Mutating a two-helix minibinder against a TetR/AcrR family regulator

Target, a TetR/AcrR family transcriptional regulator from Lactobacillales: MNTEEKIIKETISLIDHQGYQSLSLRKLTNSLGLTTGAFYKHFSSKEVLFQRTAQQLSQDFVDSLTFNSKTSPESQLLQIADKLCTEFKNHPQRMDFLFFNPEIKHVYTEKDNHQFQLLNKVNELIKKLSSTDNQDTLFIQIWSFIQGYVYLINNSITQYDDILVKHTLHQLLGGK

Starting binder, 63 residues: MTEKELKKEIFEVFAELQTLANDFAQKYPGGSASSEDYDEFYKEKFELLAKVHDLIKELKKLQ

This is the structural model for those sequences.
Amino acid sequence: MNTEEKIIKETISLIDHQGYQSLSLRKLTNSLGLTTGAFYKHFSSKEVLFQRTAQQLSQDFVDSLTFNSKTSPESQLLQIADKLCTEFKNHPQRMDFLFFNPEIKHVYTEKDNHQFQLLNKVNELIKKLSSTDNQDTLFIQIWSFIQGYVYLINNSITQYDDILVKHTLHQLLGGK
Amino acid sequence: MTEKELKKEIFEVFAELQTLANDFAQKYPGGSASSEDYDEFYKEKFELLAKVHDLIKELKKLQ
């Protein structure tokens, strides 16, 4: 494991234990036995580190998905939502960092951001469900629903209802 | 704020988020939004997400 990978791995560990808002470069470098100068040889800022950390977590999530060849795109979206609920239960601080941290908002604002594999996967599935040129705005609607619904469930504000989820997806897909 | 009030507020902010997404899609059909339109949308989205994040931290203090 190279130094860059070690820095990212420790960043995820610190986020899991203490949350991203309390993370400082001093805590990170002390935990790794690095100087701050050694850190800056690999990452130009804490923001760049957070972007790279979010990319890694997104890839790890996608790598954890298993679909058989017969799983429909709609069913794959439902399974992604279910897996997100599981990951929020098991690793709430890293999932908060990945999906709700305003310090990495530019990750989500870059058009055609192929580096964020979870969003690419969701967009790929939406393209299979829609044959129209509204796919970008449909992505925004569907992702907003998944993100919000999963977060509400994992904070015990509402309960998972698969009929509601299927009905909502059909309305969004049919309103094209 | 009580736990019930926090949960209601969090639900309402996520309803605002969905409304924001739906309004953006309706306003810019066929991918007609400019990069400035996307920037404004995501700025508003992350402001609402920051509110939710703070409310949930308050909720967890009561639990």
């Amino acid at each position: 494991m190279n130094t860059e990978e070690k820095i990212i791995k420790e960043t995820i560990s610190l986020i899991d234990h203490q949350g991203y808002q309390s993370l400082s470069l001093r805590k990170l470098t002390n935990s790794l036995g690095l100087t701050t100068g050694a850190f800056y040889k690999h990452f130009s800022s804490k923001e760049v580190l957070f972007q790279r950390t979010a990319q890694q977590l997104s890839q790890d999530f996608v790598d954890s998905l298993t679909f058989n060849s017969k799983t429909s795109p709609e069913s794959q979206l439902l399974q992604i939502a279910d897996k997100l609920c599981t990951e929020f239960k098991n690793h709430p601080q890293r999932m908060d960092f990945l999906f709700f941290n305003p310090e990495i908002k530019h990750v989500y604002t870059e058009k055609d951001n192929h580096q964020f594999q979870l969003l690419n996967k969701v967009n790929e599935l939406i393209k299979k469900l829609s044959s129209t040129d509204n796919q970008d705005t449909l992505f925004i609607q569907i992702w907003s629903f998944i993100q919000g619904y999963v977060y509400l469930i994992n904070n015990s504000i509402t309960q998972y209802d698969d009929i509601l989820v299927k009905h909502t997806l059909h309305q969004l897909l049919g309103g094209k | 704020m009580t736990e019930k009030e926090l949960k209601k507020e969090i639900f309402e902010v996520f309803a605002e988020l969905q409304t924001l997404a739906n309004d953006f899609a309706q306003k810019y059909p066929g991918g007609s939004a400019s990069s400035e339109d996307y920037d404004e949308f995501y700025k508003e989205k992350f402001e609402l997400l920051a509110k939710v994040h703070d409310l949930i931290k308050e909720l967890k203090k009561l639990q």

The site was mostly helical, centred on the target's Thr137 to Ile157 and flanked by a loop carrying Tyr108 and Thr109. The binder's first helix lay along Ile140, Gln141, Phe145 and Leu152, while its second reached the loop, Gln147 and Tyr151. All structures and binding outcomes here came from computation, not experiment. Each design was built on, and compared with, the best one so far, called the baseline.

1. P29G replaced a proline in the binder's connecting loop that had no steady contact with the target. The design scored above the starting sequence and became the baseline. Gly29 only grazed the target's Asp133, Asn134 and Thr137, so any benefit probably came from a backbone freed of proline's ring.

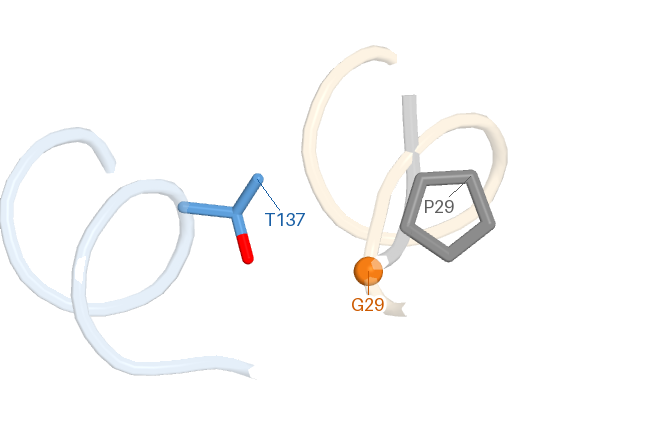
P29G near target Thr137, with the old side chain gray, the new one orange and target residues blue. Throughout, dashed lines are the polar contacts of just the one model drawn; the discussion ignores those that don't recur across predictions.

2. Y28A, G29N and Y42L were made together. Tyr28 and Gly29 had touched the target lightly around Thr137, and Tyr42 had rested on its Thr109. The design scored far below the baseline, with no reliable binding arrangement. Losing two aromatic rings and a flexible glycine offered several possible causes, none separable here.

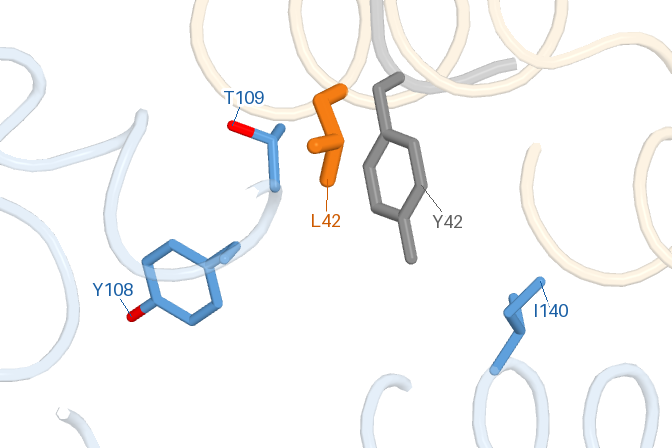
Y42L with target Tyr108, Thr109 and Ile140.

3. K7G, I10M and Y38W came next. Lys7 had hydrogen-bonded to the backbone of target Ser156 and, with Ile10, covered Ile157; Tyr38 had leaned on Ile140. Predicted affinity decreased sharply, and the binder could not be placed with confidence. Glycine may have weakened the first helix, or tryptophan crowded its neighbours.

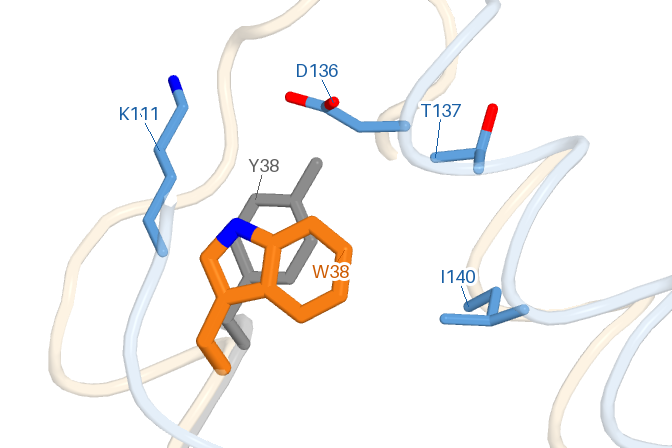
Y38W with target Lys111, Asp136, Thr137 and Ile140.

4. Q18L was paired with E36A. Gln18 had hydrogen-bonded to the backbone of target Gln141 and Phe145 and lain against the Phe145 side chain, whereas Glu36 had no lasting contact. This design fell far below the baseline and gave no trustworthy complex. Leucine cannot replace an amide's hydrogen bonds, making Q18L the likelier cause, though it was not tested alone.

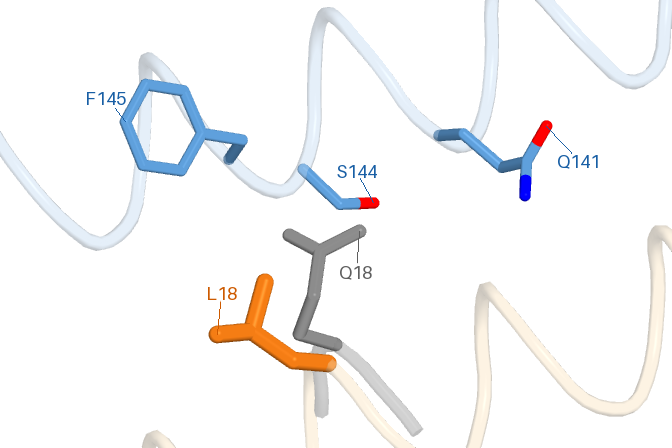
Q18L with target Gln141, Ser144 and Phe145.

5. F46R and I56V altered the second helix, where Phe46 had packed against target Pro102 and Lys105, and Ile56 against Tyr151 and Asn155. Predicted affinity increased, and both mutations were kept. Val56 retained both partners, while Arg46 merely brushed Thr109. Elsewhere, binder Tyr38 gained Asp136, and Tyr42 gained Glu110 and Ile140. The helix may have settled more closely, but neither mutation could be credited individually.

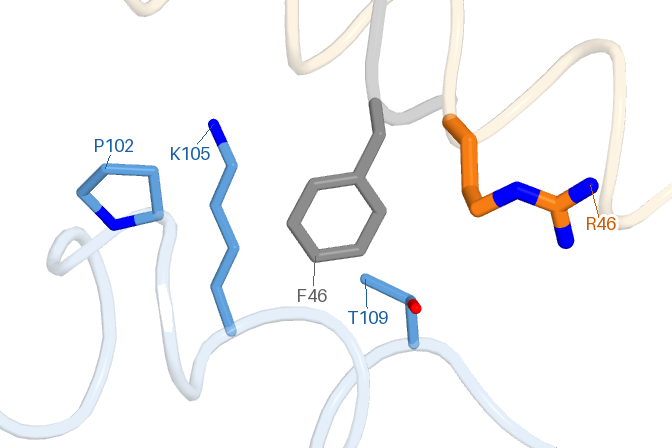
F46R with target Pro102, Lys105 and Thr109.

6. N22H put an imidazole ring in place of the amide that had hydrogen-bonded to target Gln141. The design scored far below the baseline, and its position on the target was uncertain. Histidine can form hydrogen bonds too, but its bulk and geometry probably did not suit this partner.

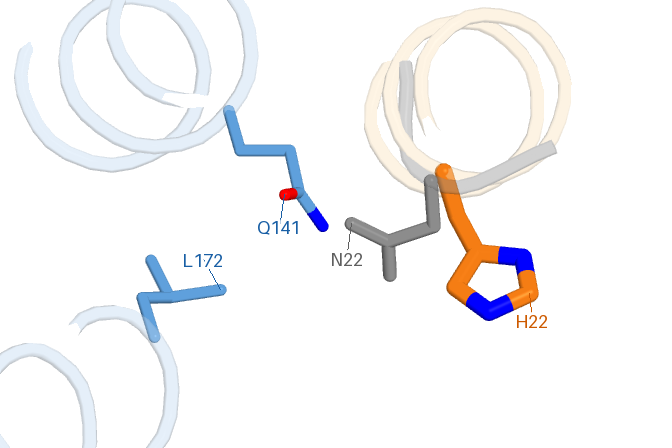
N22H with target Gln141 and Leu172.

7. Y42M exchanged the tyrosine that now lay against target Glu110, Lys111 and Ile140. A large decrease in predicted affinity followed. Met42 packed only on Thr109, and binder Gln18 lost contact with Ser144. A broad ring apparently bridged the target's loop and helix in a way that a slim, flexible chain could not.

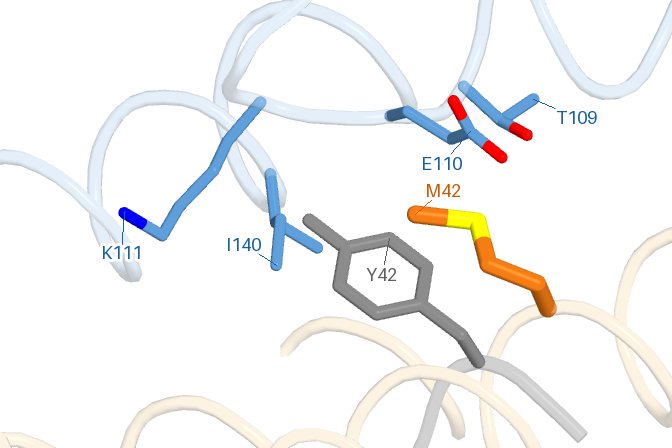
Y42M with target Thr109, Glu110, Lys111 and Ile140.

8. V52A trimmed a side chain that had rested on target Tyr151. The design scored above the baseline and replaced it. Ala52 still touched Tyr151, although the contacts of binder Gln18 with Ser144 and Tyr38 with Asp136 disappeared. The contacts did not explain the gain; alanine's smaller size or stronger helix preference might have.

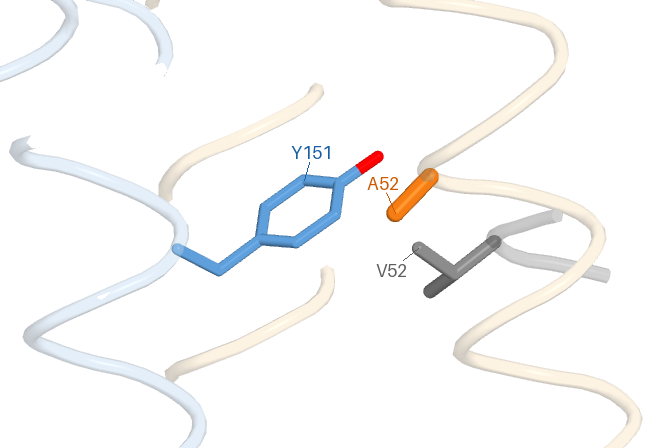
V52A beside target Tyr151.

9. H53D introduced a negative charge where histidine had skimmed target Phe100 and Tyr151. Predicted affinity was essentially unchanged, and the baseline stayed. Asp53 formed a salt bridge with Lys105 and hydrogen bonds with Tyr151, one involving backbone. The cost of stripping water from a carboxylate may have offset these bonds.

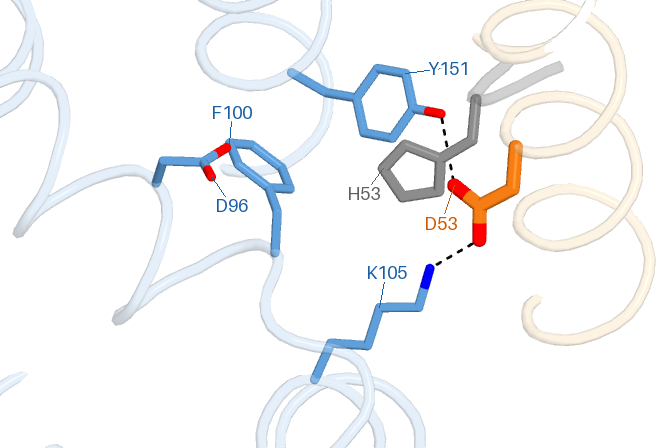
H53D with target Asp96, Phe100, Lys105 and Tyr151.

10. Y28Q replaced a tyrosine at the end of the first helix that had made only faint contact with target Thr137. It scored far below the baseline. Gln28 packed against Thr137, but binder Ala21 came away from Ile140. Since the design containing Y28A had also suffered, the ring may have supported the binder's own shape near the loop.

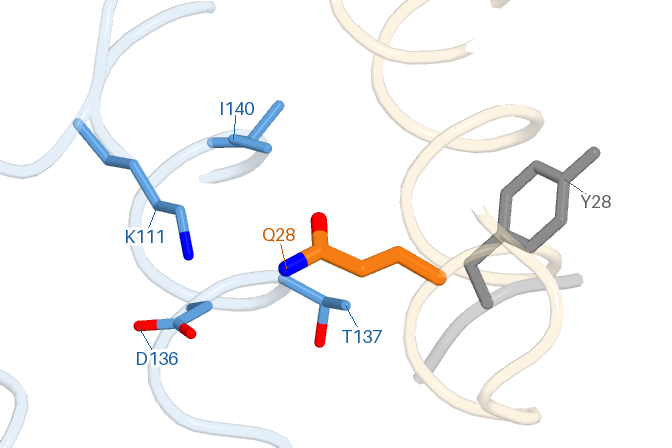
Y28Q with target Lys111, Asp136, Thr137 and Ile140.

11. I10L and N22Q were both conservative mutations, at residues that had packed on target Ile157 and hydrogen-bonded to Gln141, respectively. Predicted affinity dropped steeply. Leu10 reached Tyr151 as well as Ile157, but Gln22 hardly met Gln141, and binder Gln18 lost its bond to that residue's backbone. As with N22H, a larger side chain at 22 seemed a poor fit, though I10L may have contributed.

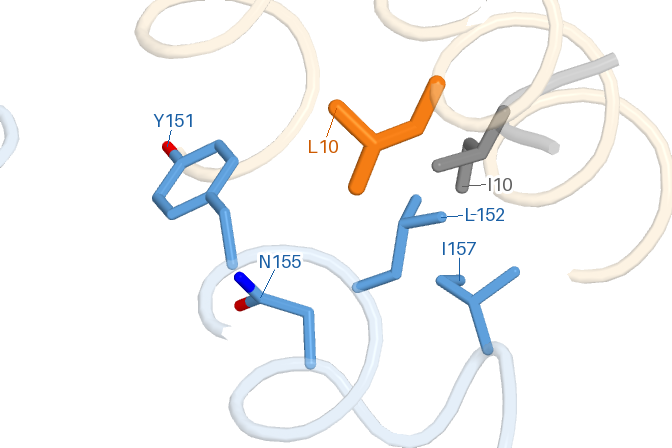
I10L with target Tyr151, Leu152, Asn155 and Ile157.

12. R46E reversed the charge of a residue that by then had no persistent target contact. The design scored level with the baseline and was not adopted. Glu46 hydrogen-bonded to target His106 and packed against Thr109. Tolerance of either charge suggested a peripheral position where water competed for such bonds.

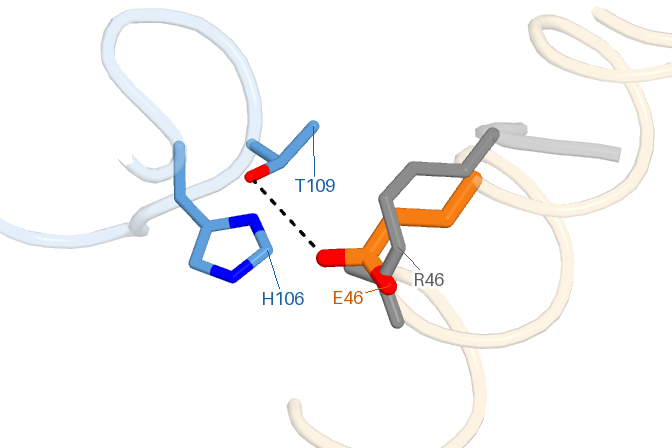
R46E with target His106 and Thr109.

13. L49F enlarged a leucine that, in this baseline, just reached target Gln147. Predicted affinity held about steady, so leucine remained. Phe49 packed against Phe100, Gln147 and Tyr151, and binder Tyr42 picked up Tyr108. There was evidently room for a ring, but the extra contacts brought no clear gain.

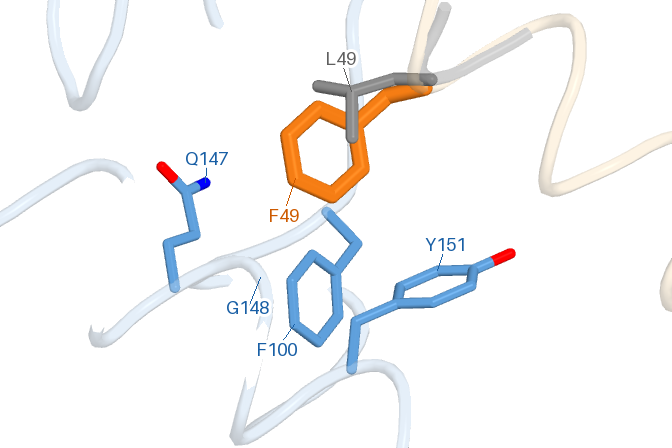
L49F with target Phe100, Gln147, Gly148 and Tyr151.

14. Y38H substituted a smaller, more polar ring for the tyrosine lying on target Ile140. The result was on a par with the baseline, which was retained. His38 made only glancing contact with Lys111, Asp136 and Ile140, suggesting that tight packing here was dispensable.

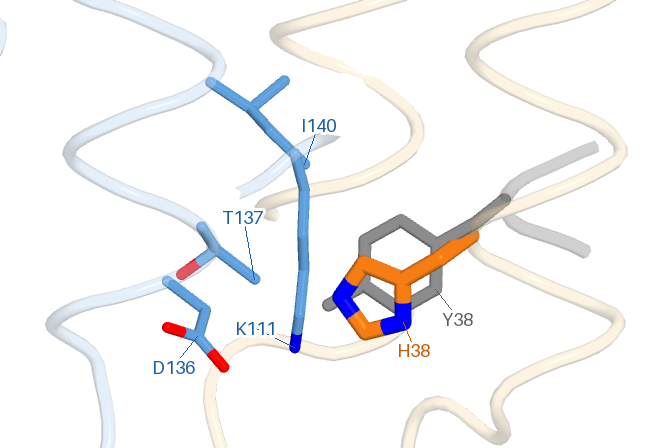
Y38H with target Lys111, Asp136, Thr137 and Ile140.

15. I10L, F14Q and V56I were combined. Ile10 had touched target Ile157, Phe14 had covered Gly148, Tyr151 and Leu152, and Val56 had met Tyr151 and Asn155. The design scored below the baseline. Gln14 kept its neighbours and added a backbone-mediated hydrogen bond with Tyr151, Leu10 also reached Tyr151, and Ile56 held only Asn155. Binder Tyr38 regained Asp136, but Gln18 lost its Gln141 bond, as in the earlier I10L design. A polar amide on a hydrophobic patch was one plausible cause, and Leu10 another.

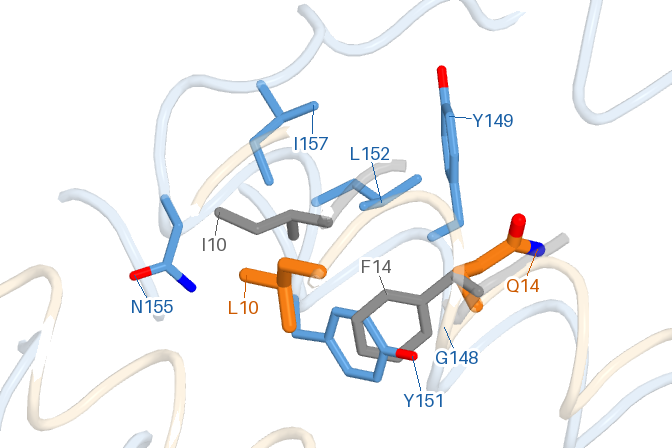
F14Q and I10L with target Gly148, Tyr151, Leu152 and Ile157.

16. K45N was made alongside L49F. Lys45 had hydrogen-bonded to target Gln147, which Leu49 had brushed. Predicted affinity decreased. Phe49 again packed on Phe100, Gln147 and Tyr151, but Asn45 found no steady partner. Because L49F alone had been neutral, the loss pointed to asparagine, probably too short to reach Gln147.

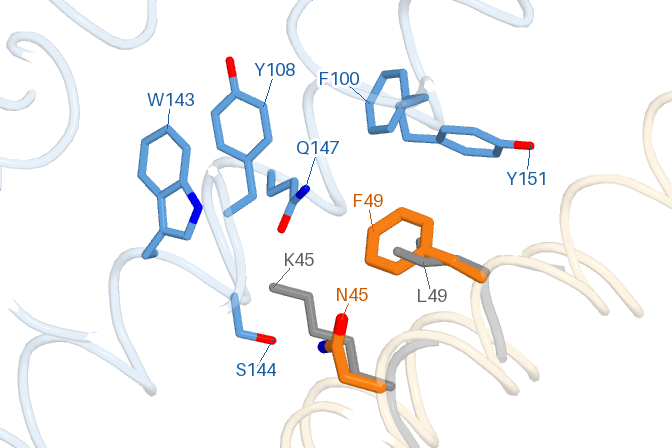
L49F and K45N with target Phe100, Ser144, Gln147 and Tyr151.

17. G31L, L49F and H53D were applied together. All three original residues had touched the target weakly: Gly31 at Asp133, Leu49 at Gln147, and His53 at Phe100 and Tyr151. The design scored above the baseline, and all three were carried forward. Phe49 packed on Gln147 and Tyr151, while Asp53 hydrogen-bonded to Tyr151. Leu31 still only grazed Asp133, but binder Gly30 gained a backbone-to-backbone hydrogen bond with it. L49F and H53D had each been neutral, so the gain may have come from their pairing around Tyr151 or from the altered loop.

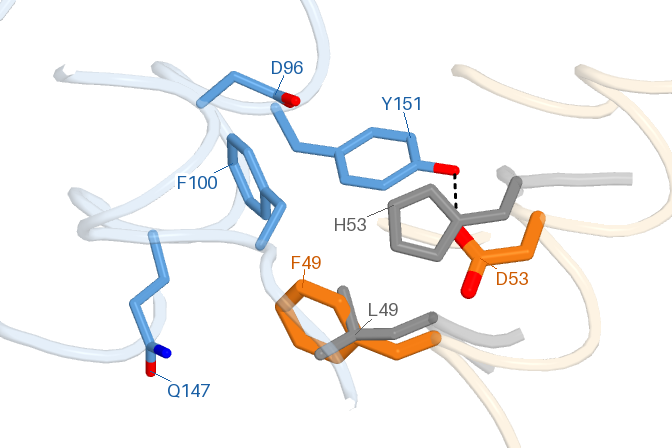
L49F and H53D with target Asp96, Phe100, Gln147 and Tyr151.

18. L31G and Y38H changed the leucine lightly touching target Asp133 and the tyrosine now packed on Lys111, Asp136 and Ile140. Predicted affinity barely moved, and neither mutation was kept. The backbone bond to Asp133 passed from Gly30 to Gly31, and His38 packed on Lys111 alone. Leucine's side chain therefore seemed unnecessary for the preceding gain.

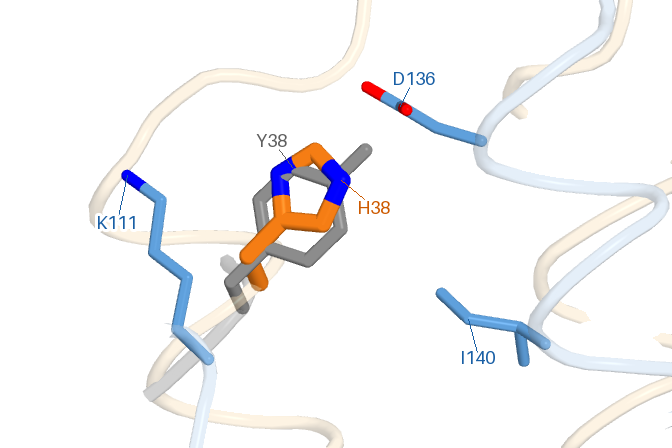
Y38H with target Lys111, Asp136 and Ile140.

Design 17 was the best overall, scoring far above the starting binder with a confidently predicted interface. It carried P29G, G31L, F46R, L49F, V52A, H53D and I56V.

Final sequence: MTEKELKKEIFEVFAELQTLANDFAQKYGGLSASSEDYDEFYKEKRELFAKADDLVKELKKLQ

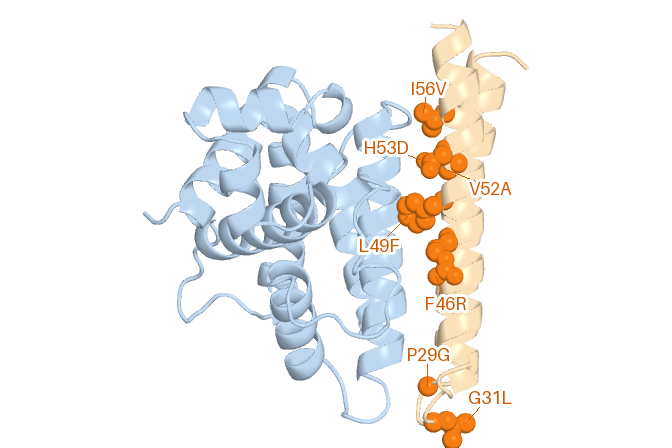
The final complex, with the target pale blue, the binder pale orange and side chains that differ from the start as orange spheres.

For this target, the predictions favored a hydrophobic face with a few precisely placed polar groups. The binder's Phe14 covered target Gly148, Tyr151 and Leu152, Ile10 covered Ile157, and Ala21, Phe24 and Phe41 gathered on Ile140, although those last three were never varied. The polar positions appeared to need the right reach: Gln18 for the target backbone at Gln141 and Phe145, a short Asn22 for Gln141, and a long Lys45 for Gln147. Tyrosine was preferred at 42, against the target's loop, and at 28, despite its light contact.

Around target Tyr151, the favored set was small Ala52 and Val56 with aromatic Phe49 and hydrogen-bonding Asp53, though only alanine helped as a single mutation. Glycine beat proline at binder position 29, while 31, 38 and 46 tolerated some variation. The predictions argued against enlarging 22, shortening 45 or removing the rings at 28 and 42, and less firmly against a nonpolar 18 or polar 14. Added contacts alone were no guarantee of higher predicted affinity.